# Mutating a nanobody against an Oncorhynchus UPAR/Ly6 protein

A binder at this site must cover exposed hydrophobic side chains, spread over a short helix and neighbouring strands, without stranding the polar and charged groups around them. The target is a UPAR/Ly6 domain-containing protein from Oncorhynchus, possibly a single domain of it. All structures and outcomes here are computed predictions, untested by experiment.

Target sequence: VFVFCTGFLLFTVDCCGLRCNLCIGNGCRNTVETCRIDHDTCATVIFKYPLPISYFKRCMKMSAYMLLGSNKDIDAYCCTTNQCN

Starting nanobody: QVQLQESGGGLVQAGGSLRLSCAASGGTFSINYMAWFRQAPGKAREFAAGISLRSGSTDYEDSVKGRFTISRDNAKNTMYLQMNSLKPEDTAVYYCAALEMDIDDDGQPFYIEVYWGKGTQVTVSS

Predicted complex (target, then binder):
């Protein structure tokens, strides 16, 4: 027997999508977004140009993270646990 | 909304050359960075080459350095990948990708989007 989140049929593995910190722009404060099914990572992205340095945190699909990180003017990090960014 | 269209793929013998094109259309002209990725059968999609549209700086994955050259024609809004000295290991679907970013007067990003093309097949025979 398994149950979705709570209730009759218990499925005790993750019943909600990945949750990531959401923060866009310099001086932002974290809020939390639940990722769409195709967004499988939490990302932090730092733009080294133009100055001043700015950044964002959010749900991201791995392929978008790969594009951002390939730009030498951008530092990108990702992780796959809730609010790890 | 930006749309990316790849062309120029095909079948070529080892040692040969191909030139891929990626035309961008339909969106704002705030594209800051474009890149080629490739995906061989059974493997993950990997970076091949990238170009900054603000500075013109280029970067390449180690296995393609010296053989591939990325360039852009600003007038046509088109990116190219010149692929020389092709090897069977270069066989893959090649994807064009673009980063669009708008920055406000204070230097803060207020709009960020990533676009991917549908890919073009490159097959290098022995």
């Amino acid at each position: 027997v398994f149950v979705f989140c709570t209730g009759f049929l218990l499925f005790t593995v993750d019943c909600c999508g990945l949750r990531c910190n959401l923060c866009i722009g310099n001086g932002c404060r974290n809020t939390v977004e639940t990722c769409r099914i195709d967004h499988d990572t939490c990302a932090t992205v730092i733009f080294k140009y133009p100055l001043p340095i700015s950044y964002f945190k959010r749900c991201m699909k791995m392929s978008a993270y790969m594009l951002l990180g390939s730009n030498k003017d951008i530092d990108a990090y990702c992780c796959t646990t809730n609010q790890c960014n | 909304q930006v749309q990316l269209q790849e062309s120029g793929g095909g079948l070529v013998q080892a040692g040969g050359s191909l030139r891929l094109s990626c035309a961008a259309s339909g969106g704002t002209f705030s594209i800051n960075y474009m890149a080629w990725f490739r995906q061989a059968p059974g493997k993950a999609r990997e970076f091949a080459a990238g170009i900054s549209l603000r500075s013109g700086s280029t970067d390449y994955e180690d296995s393609v350095k010296g053989r591939f050259t990325i360039s852009r024609d600003n007038a046509k809004n088109t990116m190219y990948l010149q692929m020389n000295s092709l090897k069977p290991e270069d066989t893959a679907v090649y994807y064009c990708a673009a980063l669009e970013m708008d920055i406000d007067d204070d230097g803060q990003p207020f709009y960020i989007e990533v676009y991917w093309g549908k890919g073009t097949q490159v097959t290098v025979s022995s």

Residues are numbered sequentially along each chain, not by an antibody scheme. Each round mutates the nanobody's parent sequence, the best design so far, and is compared with it.

## Round 1: Val114 to Ile

Val114, in CDR3, packs against Ala64 and Leu67 of the target helix. With isoleucine, predicted affinity falls and no reliable pose emerges. The extra carbon may crowd the helix.

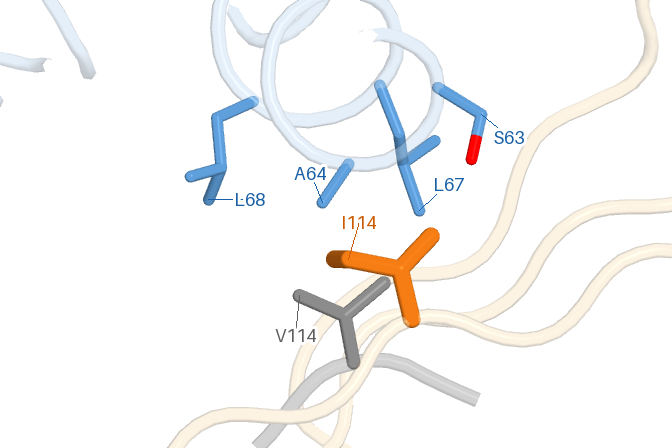
Val114 to Ile near target Ala64 and Leu67, with the old side chain gray, the new one orange and target residues blue. Only one of the repeated predictions is pictured each time, with dashes for its possible hydrogen bonds; only those that persist from model to model count as bonds in the text.

## Round 2: Tyr33 to His

In CDR1, Tyr33 lies against target Leu67, Ser70 and Asn71, hydrogen bonding to the side chain and backbone of Ser70. Histidine is predicted to weaken binding, leaving the nanobody's placement uncertain. Its smaller ring probably covers the end of the helix less well.

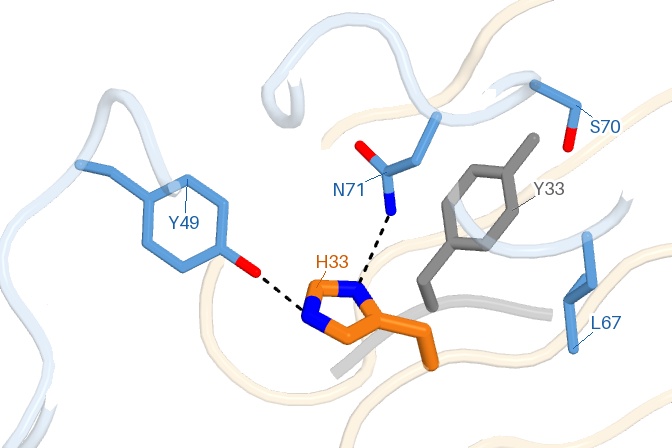
Tyr33 to His beside target Leu67, Ser70 and Asn71.

## Round 3: Ala35 to Met and Ile112 to Tyr

CDR1's Ala35 grazes target Leu67 and Ser70, while CDR3's Ile112 rests on target Phe47 and Phe56. The modelled interface deteriorates, with no dependable pose. Both replacements add bulk, and either could obstruct the fit.

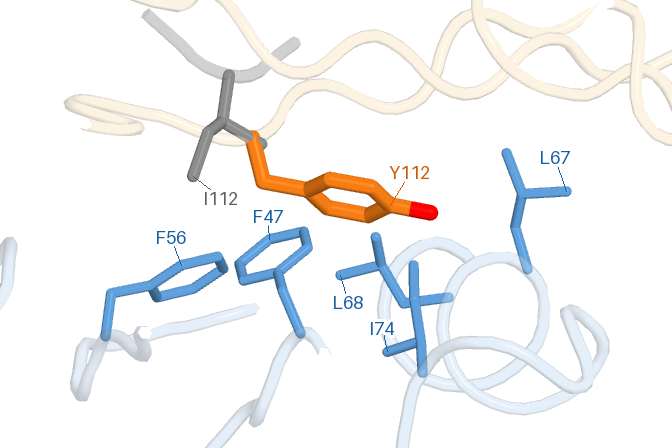
Ile112 to Tyr, overlaid on the parent pose near target Phe47 and Phe56.

## Round 4: Gln108 to Glu

Gln108 of CDR3 contacts target Asn26 and hydrogen bonds to its backbone. The mutation is expected to hurt, and the complex cannot be modelled confidently. Glutamate keeps the shape but lacks the amide's hydrogen bond donor, which may be needed here.

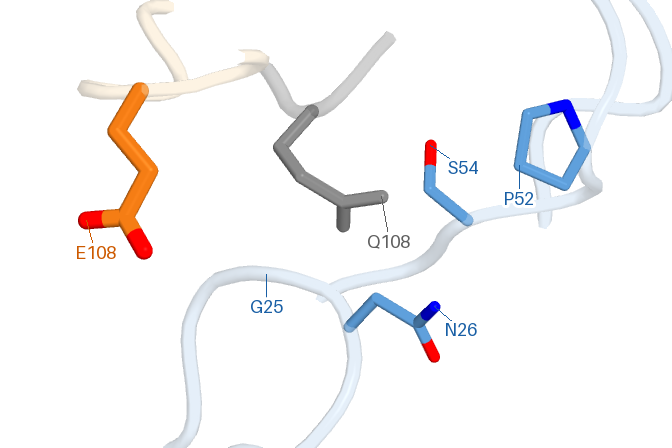
Gln108 to Glu, overlaid on the parent pose near target Gly25 and Asn26.

## Round 5: Ser57 to Gly

Ser57, in CDR2, only brushes target Lys72. Predicted affinity holds level, and the parent sequence stays. Glycine makes no lasting contact and binder Pro109 loses touch with target Ser54, so both contacts seem dispensable.

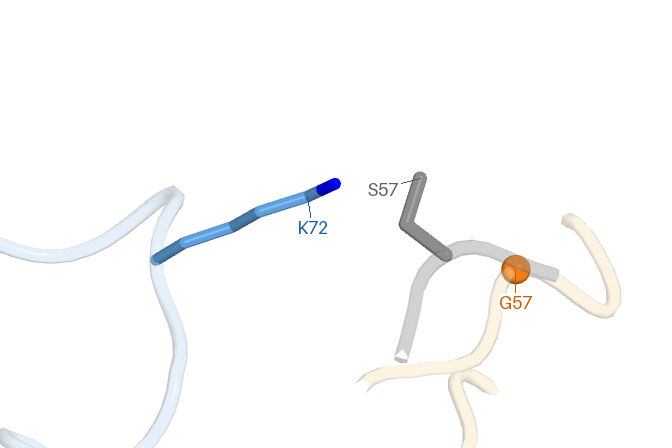
Ser57 to Gly near target Lys72.

## Round 6: Ala97 to Trp

At the base of CDR3, Ala97 sits against target Leu67. Tryptophan lowers predicted affinity and yields no trustworthy pose. The helix probably lies too close to admit an indole ring.

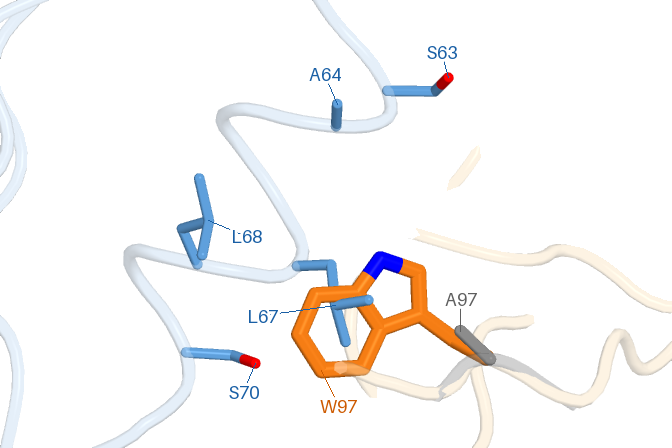
Ala97 to Trp, overlaid on the parent pose near target Ala64 and Leu67.

## Round 7: Ser52 to Arg

Ser52 of CDR2 has no consistent target contact. Arginine is predicted to strengthen binding greatly and is carried forward. It hydrogen bonds to target Asn71 and packs against target Asp73, forming a salt bridge, although binder Pro109 slips off target Ser54. The long, positive side chain apparently reaches a polar loop that serine cannot.

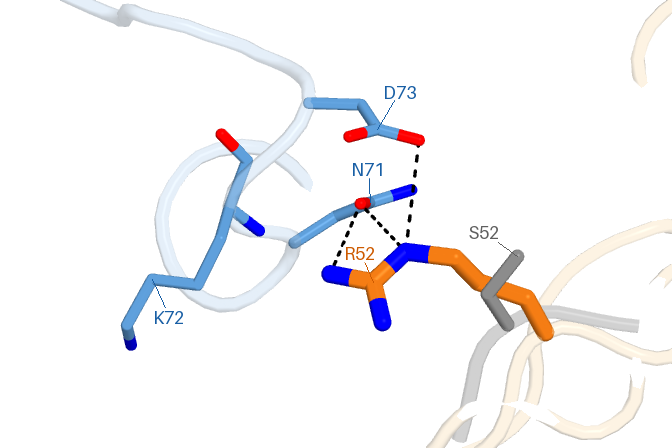
Ser52 to Arg beside target Asn71, Lys72 and Asp73.

## Round 8: Tyr111 to Asp

Tyr111, in CDR3, makes no stable contact with the target. Predicted affinity barely moves, and the mutation is not kept. Aspartate finds no partner either. Elsewhere, binder Asp59 gains a hydrogen bond to the backbone of target Lys72, while binder Arg45 leaves target Met66.

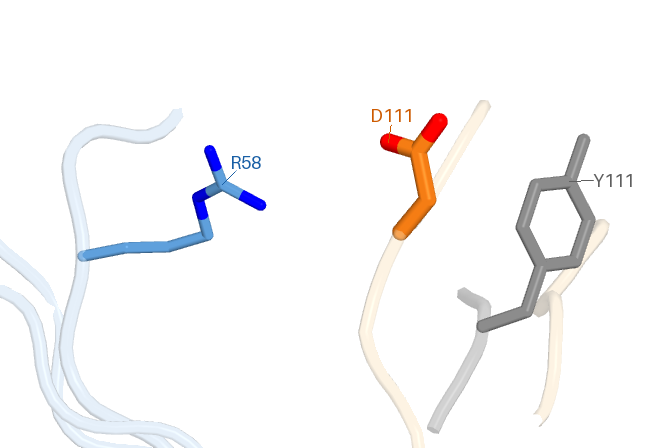
Tyr111 to Asp near target Arg58.

## Round 9: Tyr33 to Gln, Arg52 to Tyr and Pro109 to Thr

Tyr33 binds the end of the target helix, Arg52 engages target Asn71 and Asp73, and CDR3's Pro109 touches target Phe47. The modelled interface deteriorates sharply, and no convincing pose remains. Losing both an aromatic contact and a salt bridge is a plausible cause, though the three effects cannot be separated.

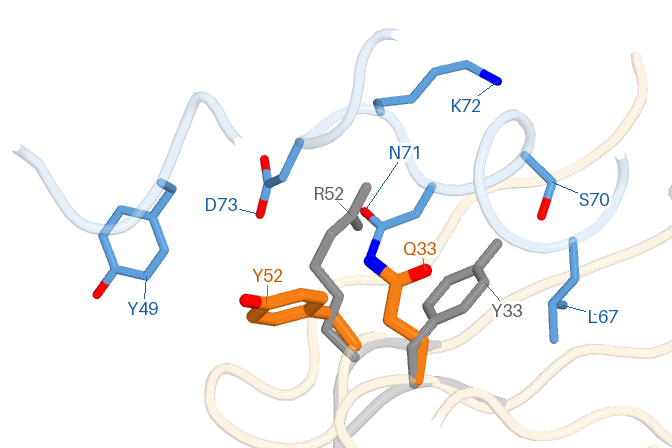
Tyr33 to Gln and Arg52 to Tyr, overlaid on the parent pose near target Ser70, Asn71 and Asp73.

## Round 10: Tyr33 to Trp

Tyr33 contacts target Leu67 and Asn71 and hydrogen bonds to target Ser70. With tryptophan, predicted affinity rises, giving a new parent sequence. Trp33 packs against all three residues and hydrogen bonds to Ser70 and the Leu67 backbone, while binder Asp59 bonds to the backbone of target Lys72. Given the histidine result, this position seems to favor a broad ring bearing a donor.

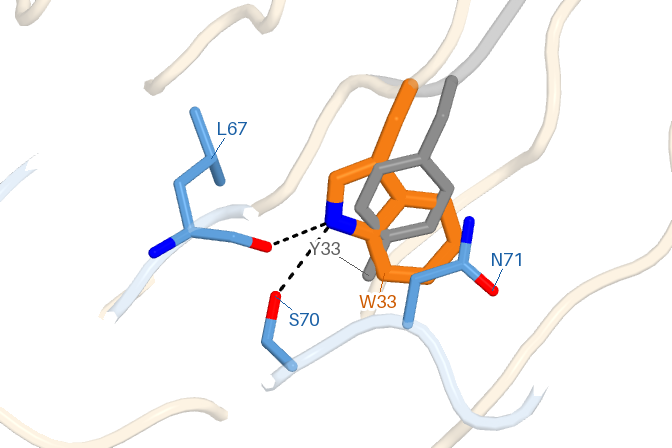
Tyr33 to Trp against target Leu67, Ser70 and Asn71.

## Round 11: Trp33 to Leu, Leu99 to Phe and Asp105 to Ile

Trp33 covers target Leu67, Ser70 and Asn71. In CDR3, Leu99 meets target Leu67 and Leu68, and Asp105 has no regular partner. Together, the mutations are expected to hurt badly, and the pose becomes uncertain. Leu33 cannot make the indole's hydrogen bonds and Phe99 may crowd the helix, but neither is tested alone.

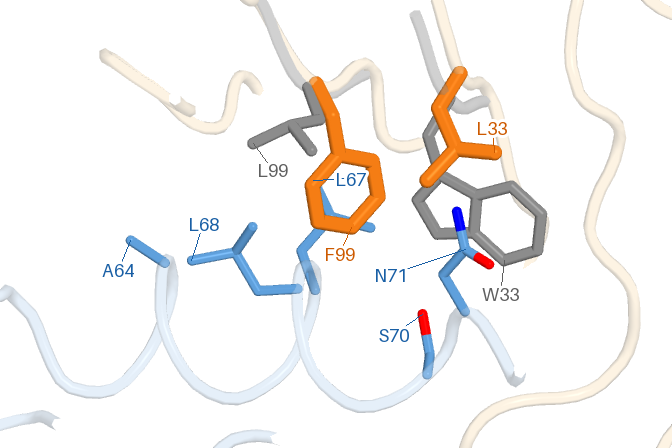
Trp33 to Leu and Leu99 to Phe, overlaid on the parent pose near target Leu67, Leu68 and Ser70.

## Round 12: Phe110 to Ile and Val114 to Asp

Phe110, in CDR3, lies on target Ile24, Ile53 and Phe56, and Val114 on target Ala64 and Leu67. The modelled interface improves, and both mutations enter the parent sequence. Ile110 only skims target Ile24. Asp114 still packs against target Ala64, and adds a salt bridge to target Lys61 and hydrogen bonds to Ser63 and the Ala64 backbone. A carboxylate plausibly suits the start of this helix in a way that isoleucine could not, though the credit belongs to the pair.

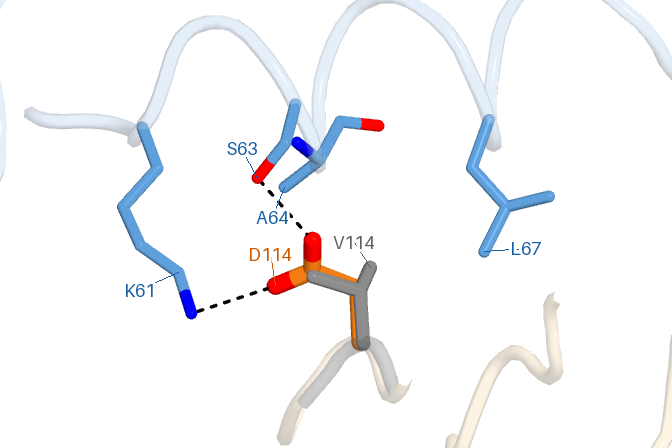
Val114 to Asp beside target Lys61, Ser63 and Ala64.

## Round 13: Ile112 to Val

In the current parent sequence, Ile112 no longer contacts the target steadily. Valine leaves predicted affinity essentially unchanged and is not adopted. It also stays clear of the target, which probably explains the indifference.

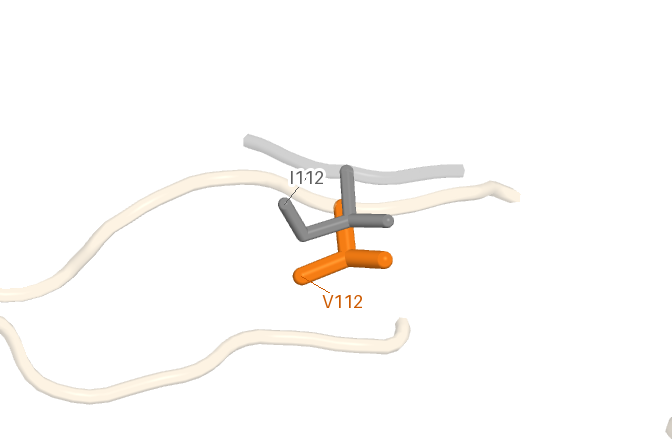
Ile112 to Val, with no target residue close enough to draw.

## Round 14: Pro109 to Val, Tyr111 to Asp and Ile112 to Val

Pro109 touches target Phe47, Tyr111 now lies on target Phe56, Met60, Ala64 and Leu68, and Ile112 has no steady partner. The combination is predicted to strengthen binding and becomes the parent sequence.

Val109 packs against target Phe47 and Phe56 and makes a backbone hydrogen bond to target Ser54. Asp111 forms a salt bridge with target Arg58, and Val112 settles onto target Phe56 and Leu68. Binder Gln108 gains contacts with target Ile24 and Ser54, while binder Trp116 leaves target Ser63.

Asp111 and Val112 were each neutral alone, although Asp111 was tried in an earlier parent. Removing proline frees a backbone NH and may let the loop align with the target strand, bringing the other two into play. No variant isolates that effect.

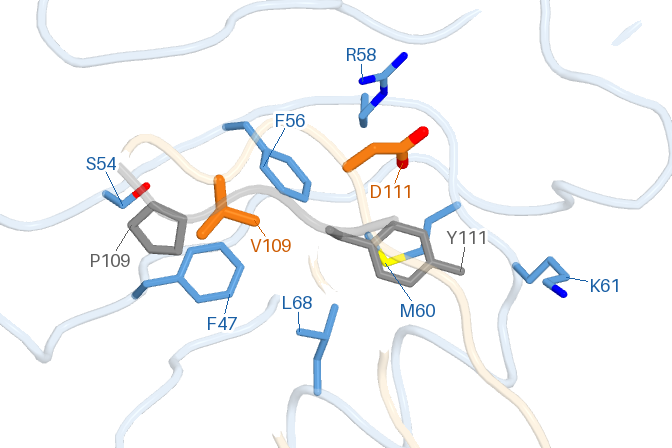
Pro109 to Val and Tyr111 to Asp near target Phe47, Ser54, Phe56 and Arg58.

## Round 15: Gly107 to His

Gly107, in CDR3, lightly touches target Ser54. The modelled interface is about as good with histidine, so the parent sequence stands. His107 remains marginal, probably facing solvent, and binder Gln108 picks up a contact with target Gly25.

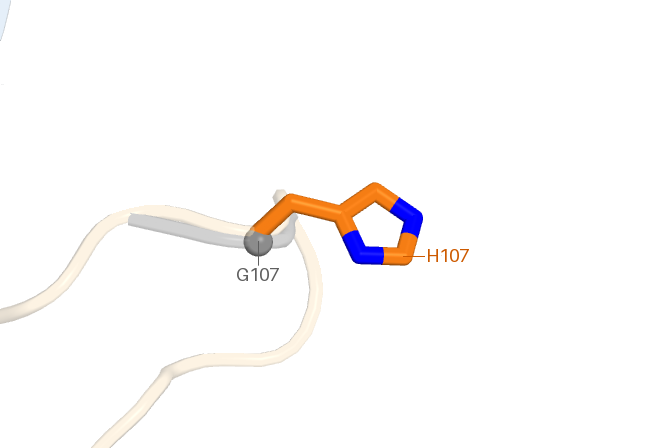
Gly107 to His, with no target residue near enough to show.

## Round 16: Ala98 to Pro and Val112 to Met

CDR3's Ala98 grazes target Leu67, and Val112 rests on target Phe56 and Leu68. Predicted affinity falls steeply, without a credible pose. Proline could distort the base of the loop, or methionine could overfill the space that valine occupies.

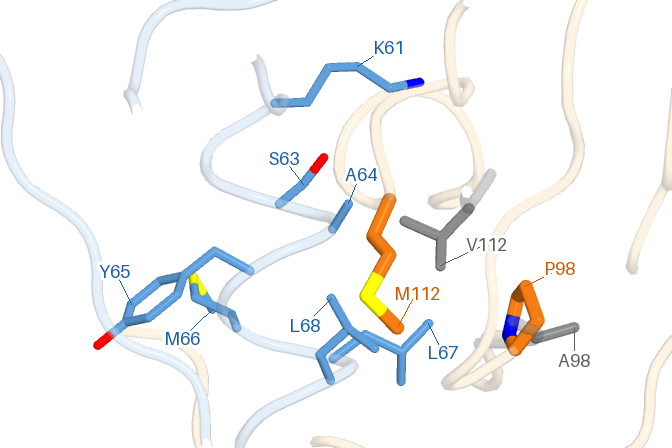
Ala98 to Pro and Val112 to Met, overlaid on the parent pose near target Ala64, Leu67 and Leu68.

## Round 17: Leu99 to Trp and Val112 to Ile

Leu99 contacts target Leu67 and Leu68, and Val112 target Phe56 and Leu68. The pair is predicted to weaken binding severely. Trp99 additionally reaches target Phe47 and Ile74, but Ile112 trades target Phe56 for Ala64, and binder Gln108 loses its hydrogen bonds to target Ser54 and the Tyr55 backbone. The added bulk seems to push CDR3 off the strand, outweighing the extra hydrophobic contact.

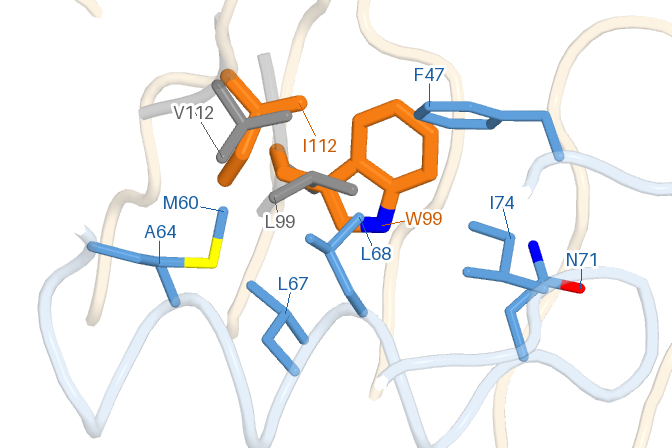
Leu99 to Trp and Val112 to Ile among target Phe47, Ala64, Leu68 and Ile74.

## Round 18: Asp111 to Glu and Val112 to Gly

Asp111 pairs with target Arg58, while Val112 covers target Phe56 and Leu68. The modelled interface deteriorates. Glu111 merely brushes target Phe56 and Arg58, Gly112 hardly reaches target Ala64, and binder Gln108 and Val109 lose their hydrogen bonds to target Ser54. Keeping the charge does not preserve the salt bridge, perhaps because glutamate is too long or glycine loosens the loop.

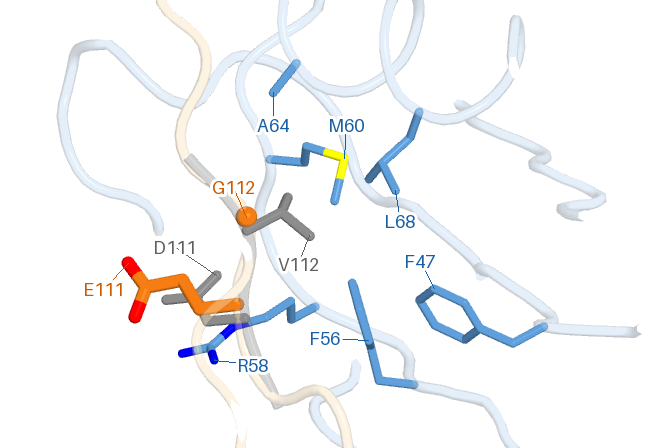
Asp111 to Glu and Val112 to Gly near target Phe56, Arg58 and Ala64.

## Round 19: Ile110 to Val

Ile110 now packs against target Ile24 and makes a backbone hydrogen bond to target Arg58. The mutation is expected to make little difference and is not retained. Valine preserves both interactions, suggesting that the missing carbon matters little. Binder Lys65 also ceases to lie near the like-charged target Lys72.

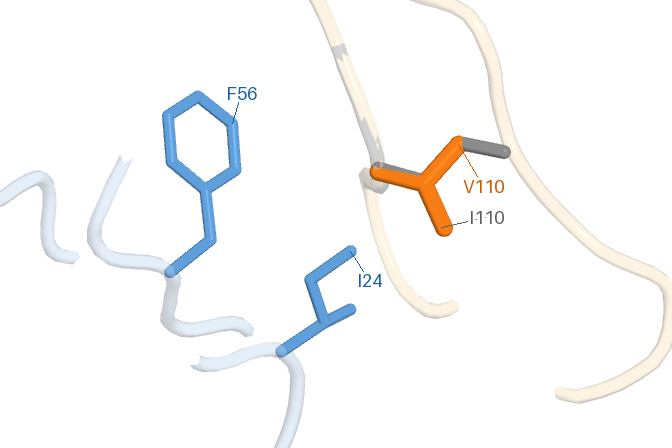
Ile110 to Val near target Ile24 and Phe56.

## The resulting design

The best design comes from round 14 and carries Trp33, Arg52, Val109, Ile110, Asp111, Val112 and Asp114. Its interface is modelled confidently, and its predicted affinity is far above that of the start.

Final sequence: QVQLQESGGGLVQAGGSLRLSCAASGGTFSINWMAWFRQAPGKAREFAAGIRLRSGSTDYEDSVKGRFTISRDNAKNTMYLQMNSLKPEDTAVYYCAALEMDIDDDGQVIDVEDYWGKGTQVTVSS

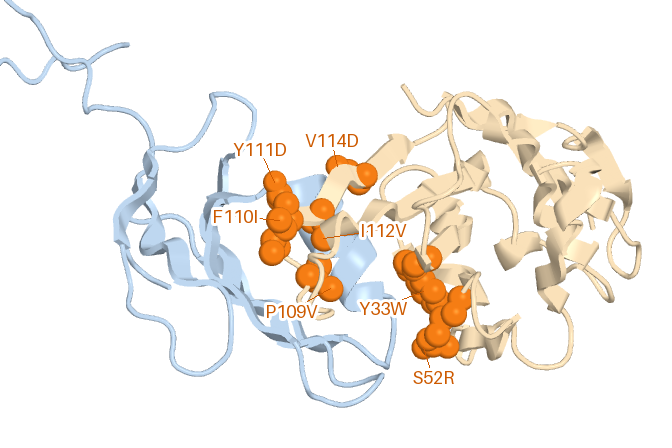
The final complex, with the target pale blue, the nanobody pale orange and side chains that differ from the start as orange spheres.

## What the target asks of a binder

The predictions favor close hydrophobic cover of the target helix, flanked by matched charges. Binder Phe37, Phe47, Ala97 and Leu99 meet the helix from Met66 to Ser70, and position 33 does best with tryptophan's large, hydrogen bonding ring. Around this core, binder Arg52 pairs with target Asp73, Asp111 with target Arg58, and Glu113 and Asp114 with target Lys61.

Along the target strand, the models favor an amide at binder position 108 and compact branched side chains at 109, 110 and 112. These cover target Ile24, Phe47 and Phe56 while the backbone bonds to target Ser54 and Arg58. Binder positions 57 and 107 appear tolerant.

The predictions argue against a smaller residue at binder position 33, glutamate at 108, tryptophan at 97 and isoleucine at 114. Less certainly, because they were tried only in combination, they discourage bulk at 35 and 99, proline at 98, glutamate at 111, and either glycine or a large side chain at 112.